Scientist: One residue stands out in this site: the target's lone isoleucine there, a greasy side chain in a stretch crowded with lysines. The target is a DUF4890 domain-containing protein from Bacteroidota, and the binder is an antibody Fv. What do we start from?

Target sequence: MKKIMILVLVFGTTFGFSQQREQRNEARKAMLQERQNLTAEQKAELSTKKLALQLDLTEAQQKSVYQVQLEMAKTREINMKDRKANADKTDFYHKANTRLDHQMAHQEKMKAILSEKQYALWKENMGKRKRGKAKGIRNNN
Starting VH and VL: VH: QVQLVQSGAEVKKPGSSVKVSCKASGGSALFYYGRISWVRQAPGQGLEWMGGIIPILDSVNYAQKFQGRVTITADESTSTAYMELSSLRSEDTAVYYCARGPIEGGLDVWGQGTTVTVSS VL: DIQMTQSPSSVSTSVGDRVTITCRASQDISSNLAWYQQKPGKAPKLLIYDADSLESGVPSRFSGSGSGTDFTLTISTLQPEDFATYYCQQYYYDPWTFGGGTKVDIK

Co-folded model of the target and the binder:
């Protein structure tokens, strides 16, 4: 009985640790699936609210940012379909060039909407790094 | 290399209307996603904001002084904004500028101005 | 509508002088204030936005300060090309409004 209890505690702690890791992995997978189920409109709404909080957007800016974010979300859906339909590994240049062109266009749109102070902060946040705060972007604590 | 190019000078009679165009070149994003404003300046006078449009929203605001007489529109396909002022009076003799900037920010690009003269 | 009161309406001054122009808003406009320079027969040129931020390509002798209702444009060492009319403008409330202007003339 004491040997069985000790064995159960050892296996219980090992099994419990493995079960906690599996539960974290399932929770992460479920969260990713829920985000993939969002409509382009819902993705645009959420990203716009996040930007509004980060940049202190006015009502007019929020409406305009929403349109930009909606365009981006719809473009991402098209690009994902094209990648799945065209599993062409030799087309890396065109895929990369198109992605960079969209990024450049997105920056110009945001520059037209945002004040210069807001735009500078937006670009800094996209770099995922602040001076002396690298953990804020890559913090896996 | 961003420019706003306005239509040419006009001479109008009292009671008529004028429509001034403002074409953006060197970047469609500056036209469509920002704010295009109309600002006038009578001879020897200061600057007067008339109204503005945010083209992506088709959202217009007018100064109360011009409410009912001014119409501001935008054509995305040509990157052109328009300002129409109706029921013209001699006091409407001015240079009319279009200008653009961020939705909330300074007007960082200006057109060359359009002289409108109202005389009988 | 927000009234923007500029002072002085004009100033006679010399190259090398320090010039200070004030702008007072009738209500709190936060820092949503721009300064423009206009020369005769030319469109206005943006100098300062957000009360204190220098527009790209504008010389560092221009500076802005203030928030709320009281704002200042300073030209630290006036140059020959700085003789012009200067306007403040608020963009916090609709409609946007300009100050009456300050003419900076050669003495």
């Amino acid at each position: 009985m004491k040997k069985i209890m000790i064995l159960v505690l050892v296996f219980g702690t090992t099994f419990g640790f493995s079960q906690q890791r599996e539960q974290r992995n399932e929770a992460r997978k479920a969260m990713l699936q829920e985000r993939q189920n969002l409509t382009a409109e819902q993705k645009a709404e959420l990203s716009t609210k996040k930007l509004a909080l980060q940049l202190d957007l006015t009502e007019a800016q929020q409406k305009s940012v929403y349109q930009v974010q909606l365009e981006m979300a719809k473009t991402r859906e098209i690009n994902m379909k094209d990648r799945k339909a065209n599993a062409d590994k030799t087309d890396f240049y065109h895929k990369a060039n198109t992605r960079l062109d969209h990024q450049m266009a997105h920056q110009e749109k945001m520059k037209a909407i945002l004040s210069e102070k807001q735009y500078a902060l937006w670009k800094e946040n996209m770099g995922k790094r602040k001076r002396g705060k690298a953990k804020g972007i890559r913090n896996n604590n | 290399q961003v420019q706003l190019v306005q239509s040419g000078a006009e001479v109008k009679k009292p009671g008529s209307s004028v429509k001034v165009s403002c074409k953006a070149s060197g970047g469609s994003a500056l036209f469509y996603y920002g704010r295009i404003s109309w600002v006038r300046q009578a001879p020897g006078q200061g600057l007067e904001w008339m109204g503005g449009i945010i083209p992506i929203l088709d959202s217009v605001n007018y100064a109360q002084k011009f409410q009912g007489r001014v119409t501001i529109t935008a054509d995305e396909s040509t990157s052109t904004a328009y300002m129409e002022l109706s029921s013209l009076r001699s006091e409407d003799t001015a240079v009319y500028y279009c200008a653009r900037g961020p939705i909330e920010g300074g007007l960082d690009v200006w057109g060359q101005g359009t002289t409108v003269t109202v005389s009988s | 509508d927000i009234q923007m009161t500029q002072s002085p309406s004009s100033v006679s001054t010399s190259v090398g002088d320090r010039v200070t122009i004030t702008c007072r808003a009738s209500q709190d406009i936060s820092s949503n204030l721009a300064w423009y320079q206009q020369k005769p027969g030319k469109a206005p040129k943006l100098l300062i936005y957000d009360a204190d931020s220098l527009e790209s390509g504008v010389p560092s002798r221009f500076s802005g300060s203030g928030s709320g209702t009281d704002f200042t444009l300073t030209i630290s060492t006036l140059q020959p090309e700085d003789f012009a009319t200067y306007y403040c403008q608020q963009y916090y409330y609709d409609p946007w409004t300009f100050g009456g202007g300050t003419k900076v003339d050669i003495k």

Colleague: That isoleucine is Ile113. Residues are numbered sequentially along each chain. The starting design has no pose the model trusts, so its contacts can't be described yet. Every structure here is modelled, and whether an edit strengthens or weakens binding is likewise a computed prediction that no measurement has confirmed.

Scientist: Take CDR-H1 of VH first. What does p.Tyr33Arg do?

Colleague: It is expected to hurt. Neither Tyr33 nor Arg33 can be placed reliably against the target, so the contacts don't explain the result. What is certain is the chemistry exchanged: an aromatic ring with a hydroxyl gives way to a flexible, positively charged chain. The starting design stays the working design.

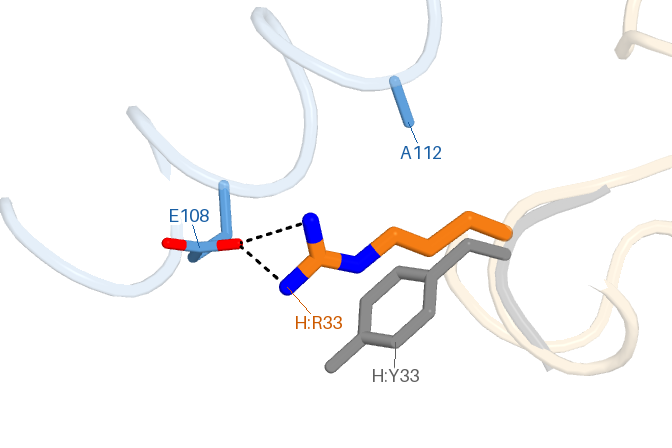
VH p.Tyr33Arg, with the old binder laid onto the new pose: old side chain gray, new one orange, and target residues Glu108 and Ala112 blue. Throughout, dashed lines are the polar contacts of just the one model drawn; some don't hold up in repeat predictions, and the text doesn't count them.

Scientist: And p.Ile56Leu, in CDR-H2 of VH?

Colleague: The modelled interface improves, and this mutant becomes the working design. Ile56 had no dependable placement; Leu56 now rests against the target's Ser64 and Gln67. Both side chains are greasy and equal in size, so the difference probably lies in leucine's shape.

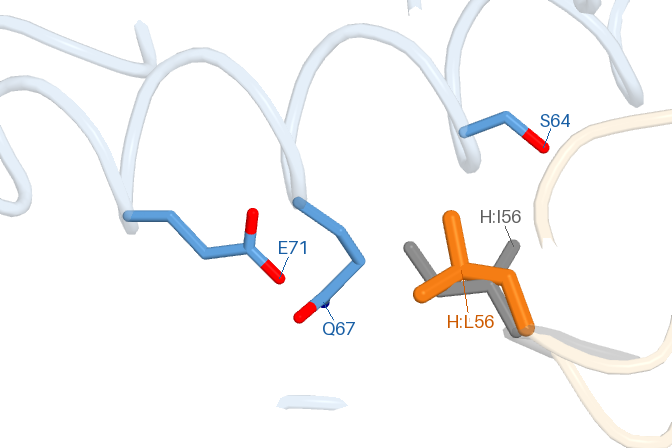
VH p.Ile56Leu near target residues Ser64, Gln67 and Glu71.

Scientist: Next, four edits together in VH: p.Leu30Lys in CDR-H1, with p.Gly101Ile, p.Pro102Leu and p.Ile103Leu in CDR-H3. How does that mutant compare?

Colleague: It is expected to hurt badly, so the working design is unchanged. There, Leu30 packs against the target's Ala112, which Gly101 only grazes. Pro102 lightly meets Lys111, Ala112, Ile113 and Leu114. Ile103 lies against Gln61 and Ile113, while its backbone hydrogen-bonds to the backbone of Ala112. In the mutant, none of these contacts can be modelled with confidence. Lys30 may be one problem, since it puts a charge where a greasy side chain met alanine, but the four edits can't be separated.

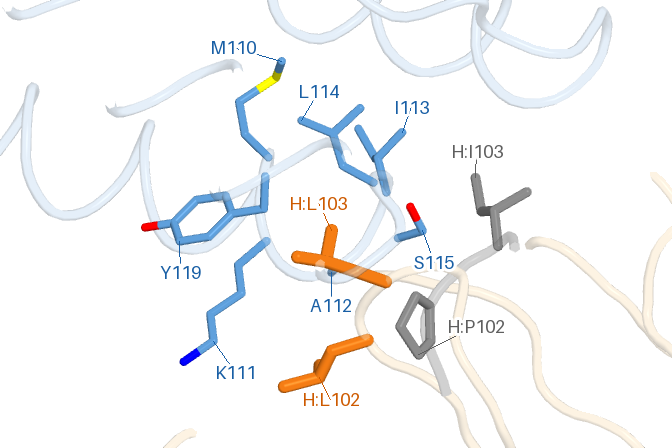
VH p.Ile103Leu and p.Pro102Leu, with the variant laid onto the earlier design's pose, near target residues Met110, Lys111, Ala112, Ile113, Leu114, Ser115 and Tyr119.

Scientist: Turning to VL, what about p.Asp52Glu in CDR-L2?

Colleague: The modelled interface holds about level, and the edit isn't carried forward. Asp52 forms a salt bridge with the target's Lys117. Glu52 keeps the negative charge but, with its longer side chain, makes no lasting contact. Losing that salt bridge without a clear penalty suggests it adds little to the prediction.

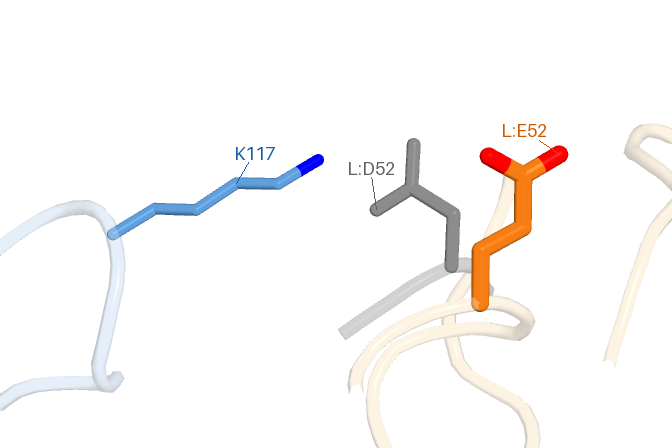
VL p.Asp52Glu near target residue Lys117.

Scientist: Then a mutant with p.Leu56Trp in CDR-H2 of VH and three VL edits: p.Tyr49His in the framework, and p.Asp52Gln and p.Ser53Thr in CDR-L2?

Colleague: The modelled interface deteriorates sharply, and the working design stays. Before the edits, VH Leu56 packs on the target's Ser64 and Gln67, VL Tyr49 on Glu116, and VL Ser53 just reaches Lys117, the partner of Asp52. Afterwards none of the four has a reliable position. Tryptophan's bulk in place of leucine could be to blame, but nothing here isolates it from the VL edits.

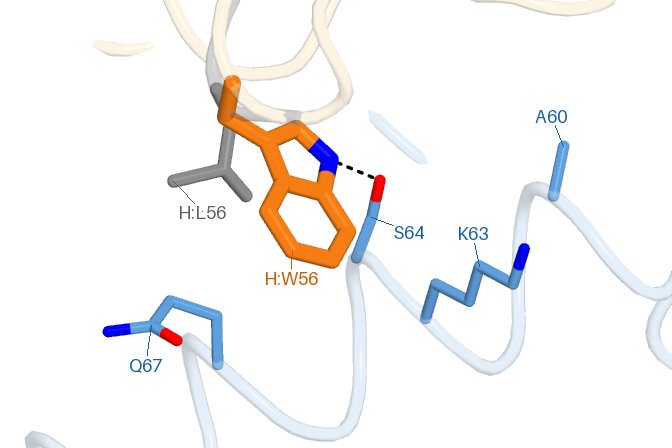
VH p.Leu56Trp near target residues Ala60, Lys63, Ser64 and Gln67.

Scientist: Back to CDR-H3 of VH. What happens with p.Gly101Asp alone?

Colleague: This one is expected to hurt, so it is set aside. Gly101 makes only slight contact with the target's Ala112, yet with Asp101 the confident pose disappears. The small lost contact hardly accounts for that. A possible reason is size: glycine has no side chain, and any replacement must find room for one.

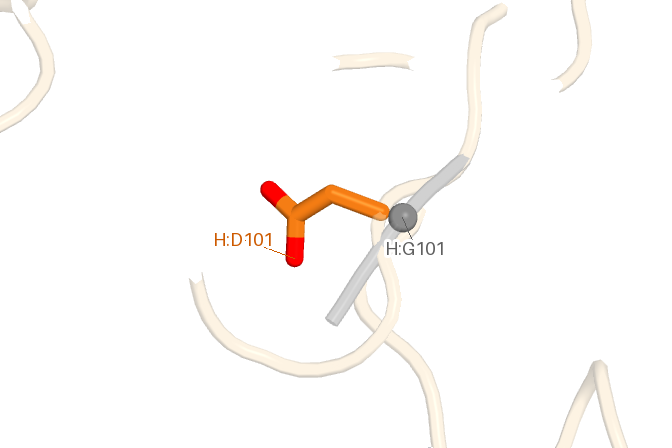
VH p.Gly101Asp, with the variant laid onto the earlier design's pose; no target residue is close enough to be drawn.

Scientist: Now two VH edits as a pair, p.Leu30Ala in CDR-H1 and p.Pro102Arg in CDR-H3?

Colleague: The pair is expected to help greatly, and it becomes the working design. Ala30 touches the target's Ala112 more lightly than Leu30 did. Arg102, by contrast, replaces proline's light contacts with side-chain hydrogen bonds to the backbone of Lys111, Leu114 and Ser115, and it packs on Lys111, Ala112, Ser115 and Glu116. Nearby, VH Ala29 now meets Glu108. Arginine can offer several hydrogen bonds where proline's side chain offers none, which probably matters, though the pair doesn't show each edit's share.

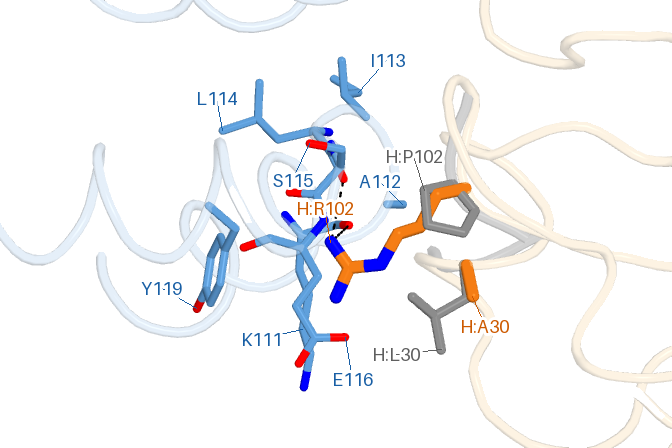
VH p.Pro102Arg and p.Leu30Ala near target residues Lys111, Ala112, Ile113, Leu114, Ser115, Glu116 and Tyr119.

Scientist: With those in place, what does p.Ile103Val do in CDR-H3 of VH?

Colleague: Little changes: the prediction is about even, and the edit isn't kept. Val103 still packs on the target's Gln61 and Ile113, adds Ala60, and keeps the backbone-to-backbone hydrogen bond with Ala112. Valine is slightly smaller but just as greasy, which likely explains why the swap is tolerated.

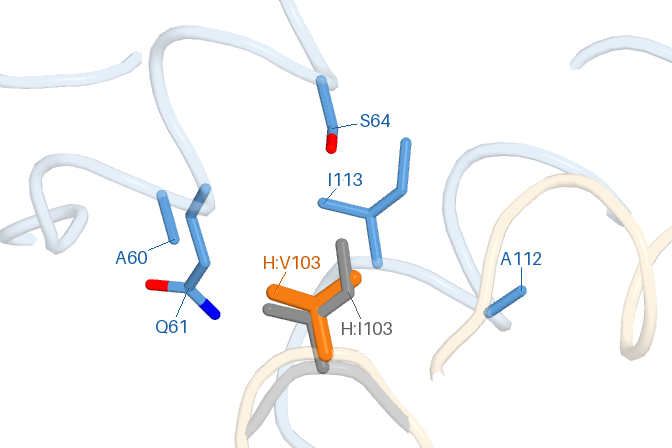
VH p.Ile103Val near target residues Ala60, Gln61, Ser64, Ala112 and Ile113.

Scientist: Suppose that edit comes with three more in VH: p.Ser28Ala and p.Ala29Val in CDR-H1, and p.Glu104Asp in CDR-H3?

Colleague: Again there is no clear shift, and the working design stays put. Residue 28 has no stable target contact either way. Val29 extends Ala29's packing on the target's Glu108 to Lys109, and Val103 behaves as it did alone. Glu104 packs on Thr58, Gln61 and Ser115, whereas the shorter Asp104 hydrogen-bonds to Thr58. Perhaps these small gains and losses offset one another.

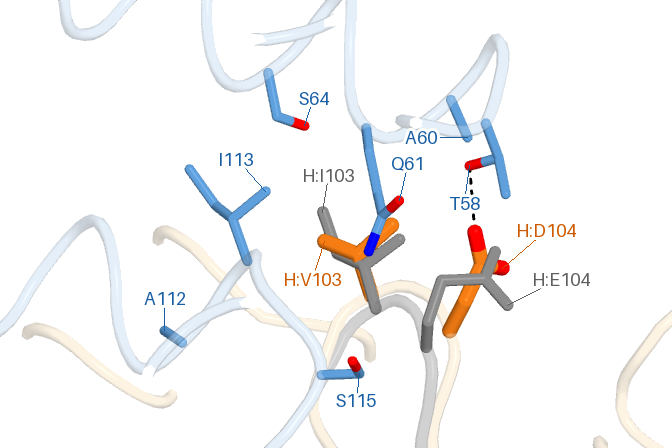
VH p.Ile103Val and p.Glu104Asp near target residues Thr58, Ala60, Gln61, Ser64, Ala112, Ile113 and Ser115.

Scientist: A different set of four: in VH, p.Ala29Val in CDR-H1, p.Val60Thr in CDR-H2 and p.Ile103Val in CDR-H3, plus p.Asp94Thr in CDR-L3 of VL?

Colleague: The modelled interface improves, and all four edits enter the working design. Val29 again reaches the target's Glu108 and Lys109, and Val103 again packs on Ala60, Gln61 and Ile113 with its backbone hydrogen bond to Ala112. Neither VH residue 60 nor VL residue 94 touches the target steadily, before or after. The contacts therefore don't explain why this set does better than the last, and no single edit can take the credit.

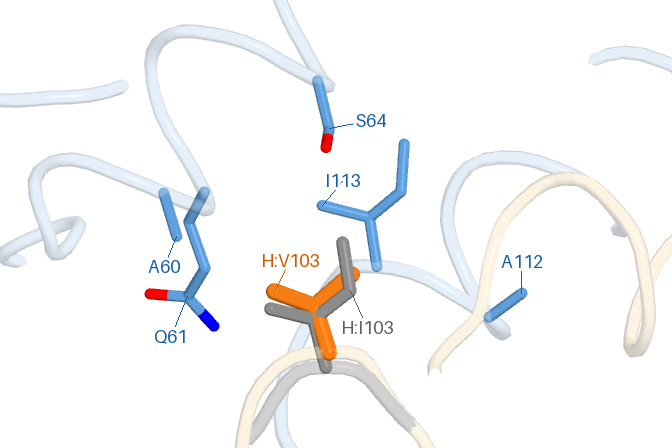
VH p.Ile103Val near target residues Ala60, Gln61, Ser64, Ala112 and Ile113.

Scientist: What about p.Leu57His in CDR-H2 of VH?

Colleague: It is expected to hurt badly, so Leu57 remains. Leu57 packs on the target's Lys63 and Ser64, while His57 leaves the model without a dependable pose. Histidine is more polar than leucine, which may make it a poor substitute for that greasy packing.

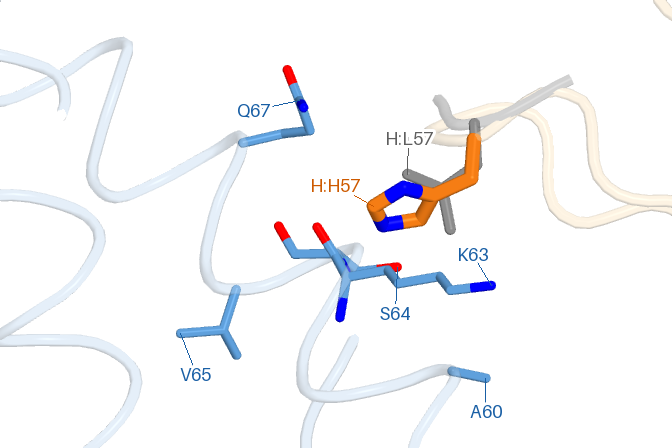
VH p.Leu57His, with the variant laid onto the earlier design's pose, near target residues Ala60, Lys63, Ser64, Val65 and Gln67.

Scientist: And p.Arg102Ile in CDR-H3 of VH?

Colleague: The modelled interface deteriorates severely, and Arg102 stays. In the working design its side chain hydrogen-bonds to the backbone of the target's Lys111, Leu114 and Ser115 and forms a salt bridge with Glu116, despite sitting close to the like charge of Lys111. Isoleucine can make neither kind of bond with its side chain, and no confident pose survives. That loss is the likely reason.

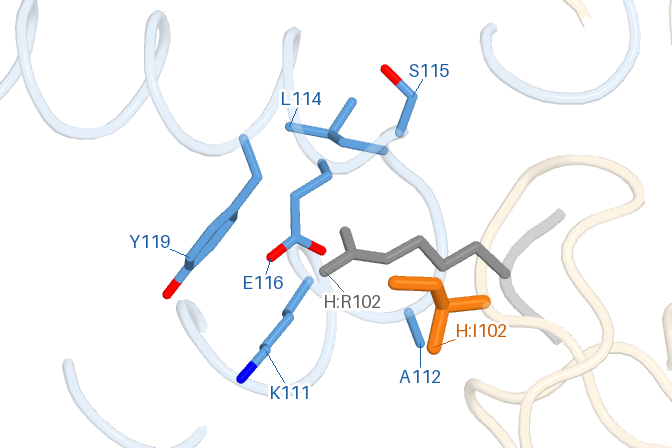
VH p.Arg102Ile, with the variant laid onto the earlier design's pose, near target residues Lys111, Ala112, Leu114, Ser115, Glu116 and Tyr119.

Scientist: Could an aromatic side chain serve at VH position 56, as p.Leu56Tyr in CDR-H2?

Colleague: No, the prediction drops a long way, and Leu56 is retained. Yet Tyr56 looks busy: it hydrogen-bonds to the backbone of the target's Gln67 and Val68 and to Glu71, and packs on all three. VL Asp50 also comes to rest on Lys117. In exchange, Leu56's packing on Ser64 goes, and VH Tyr33 loses its own hydrogen bond to Glu71. One reading is that the larger, more polar side chain disturbs a good arrangement, but the contacts alone don't account for so large a fall.

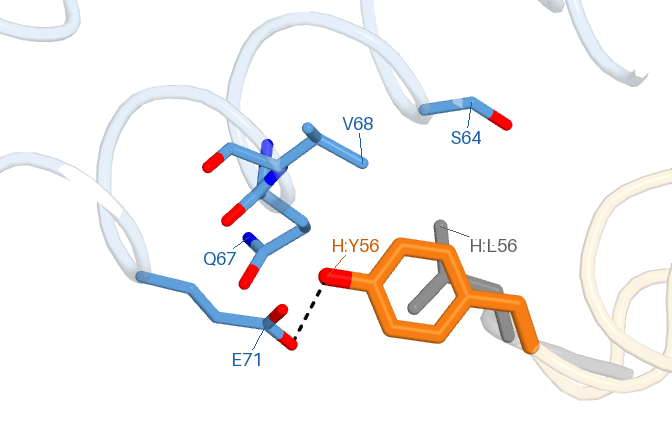
VH p.Leu56Tyr near target residues Ser64, Gln67, Val68 and Glu71.

Scientist: Is p.Ile54Tyr, also in CDR-H2 of VH, any different?

Colleague: It too is expected to hurt badly, and is dropped. Ile54 only skims the target's Ala60 and Ser64, but with Tyr54 the pose is no longer trustworthy. Tyrosine's extra bulk may not fit, since so light a contact seems too little to explain the fall by itself.

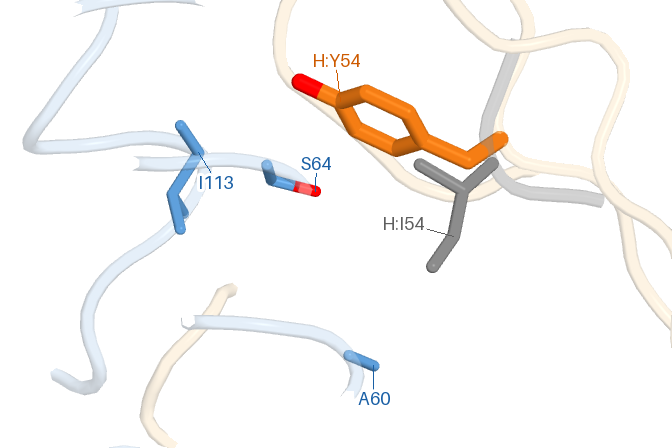
VH p.Ile54Tyr, with the variant laid onto the earlier design's pose, near target residues Ala60, Ser64 and Ile113.

Scientist: Now p.Tyr33Gly in CDR-H1 of VH, together with p.Tyr49Glu in the VL framework?

Colleague: The modelled interface deteriorates greatly, leaving the working design as it was. Tyr33 packs on the target's Val68, Lys109 and Ile113 and hydrogen-bonds to Glu71; Gly33 merely brushes Lys109, Ala112 and Ile113. VL Tyr49 packs on Glu116, where Glu49 brings a second negative charge. VH Arg102 also loses its salt bridge with Glu116 and its packing on Lys111, and VH Val29 comes away from Lys109. The missing ring and the clash of like charges could both contribute; the pair doesn't separate them.

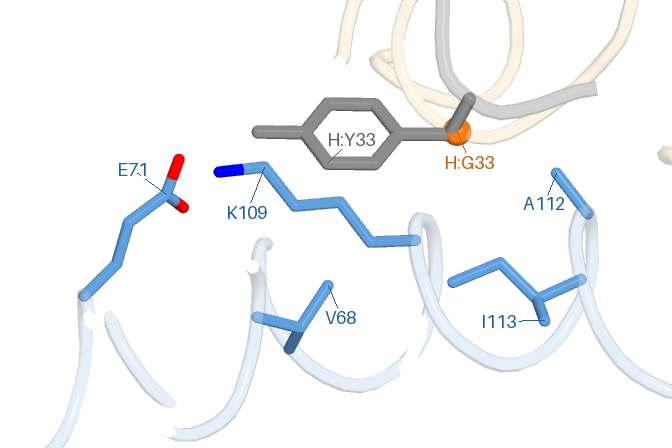
VH p.Tyr33Gly near target residues Val68, Glu71, Lys109, Ala112 and Ile113.

Scientist: And p.Tyr33Met with p.Leu57Ser, in CDR-H1 and CDR-H2 of VH?

Colleague: This mutant is expected to hurt badly as well, and neither edit is kept. Met33 still packs on the target's Lys109 but loses Val68, Ile113 and the hydrogen bond to Glu71. Ser57 has only a faint hold on Lys63 and Ser64, where Leu57 packed. Methionine has no hydroxyl and serine has little greasy surface, so both could weaken the fit, in proportions this mutant can't reveal.

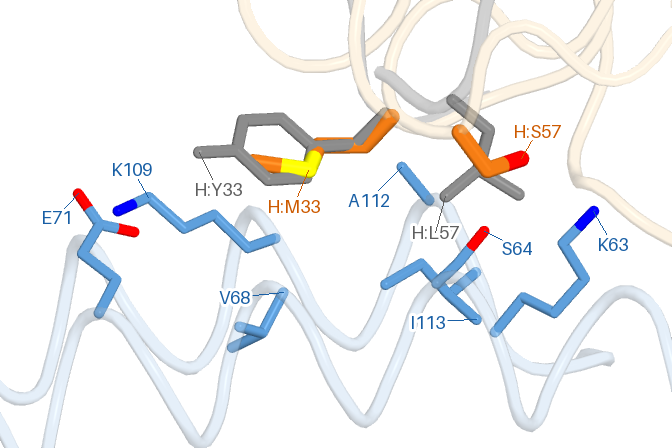
VH p.Tyr33Met and p.Leu57Ser near target residues Lys63, Ser64, Val68, Glu71, Lys109, Ala112 and Ile113.

Scientist: So which design comes out best overall?

Colleague: The one that took in VH Val29, Thr60 and Val103 with VL Thr94, on top of VH Leu56, Ala30 and Arg102. It is predicted to be far better than the start, and its modelled interface is confident.

Final VH and VL: VH: QVQLVQSGAEVKKPGSSVKVSCKASGGSVAFYYGRISWVRQAPGQGLEWMGGIIPLLDSTNYAQKFQGRVTITADESTSTAYMELSSLRSEDTAVYYCARGRVEGGLDVWGQGTTVTVSS VL: DIQMTQSPSSVSTSVGDRVTITCRASQDISSNLAWYQQKPGKAPKLLIYDADSLESGVPSRFSGSGSGTDFTLTISTLQPEDFATYYCQQYYYTPWTFGGGTKVDIK

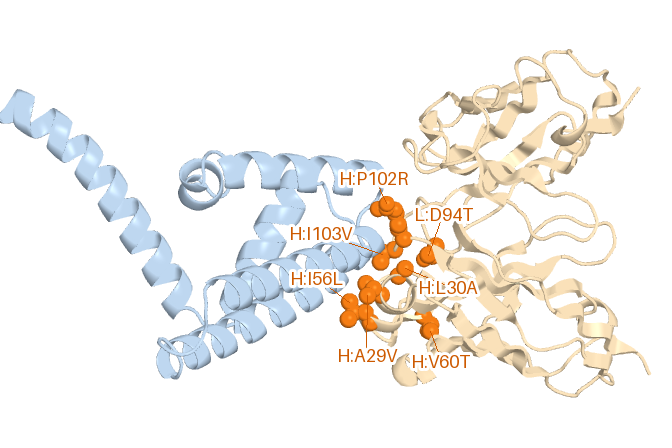
The whole final complex, with the target pale blue, the binder pale orange, and the side chains that differ from the start as orange spheres.

Scientist: What, then, does this target want from a binder?

Colleague: The predictions favor a VH-led interface. Position 102 wants arginine, which can bond to the backbone around the target's Leu114 and Ser115 and pair with Glu116; isoleucine there is predicted to fail. Position 103 suits a compact greasy residue against Ile113, with isoleucine and valine about equal. Position 56 favors leucine over isoleucine and tyrosine, and tryptophan did badly in a group. Position 57 also favors leucine: histidine fails alone, and serine fails in company. At position 33, keep tyrosine, which combines packing with a hydrogen bond to Glu71. Arginine is worse there, and glycine and methionine appear only in poor pairs.

Avoid a side chain at Gly101 and a bulky ring at position 54. VL Tyr49 is best left alone, though its replacements were never tested singly. The salt bridge from VL Asp52 to Lys117 looks dispensable. Small greasy residues at VH positions 29 and 30 fit the best design, but their separate value remains open.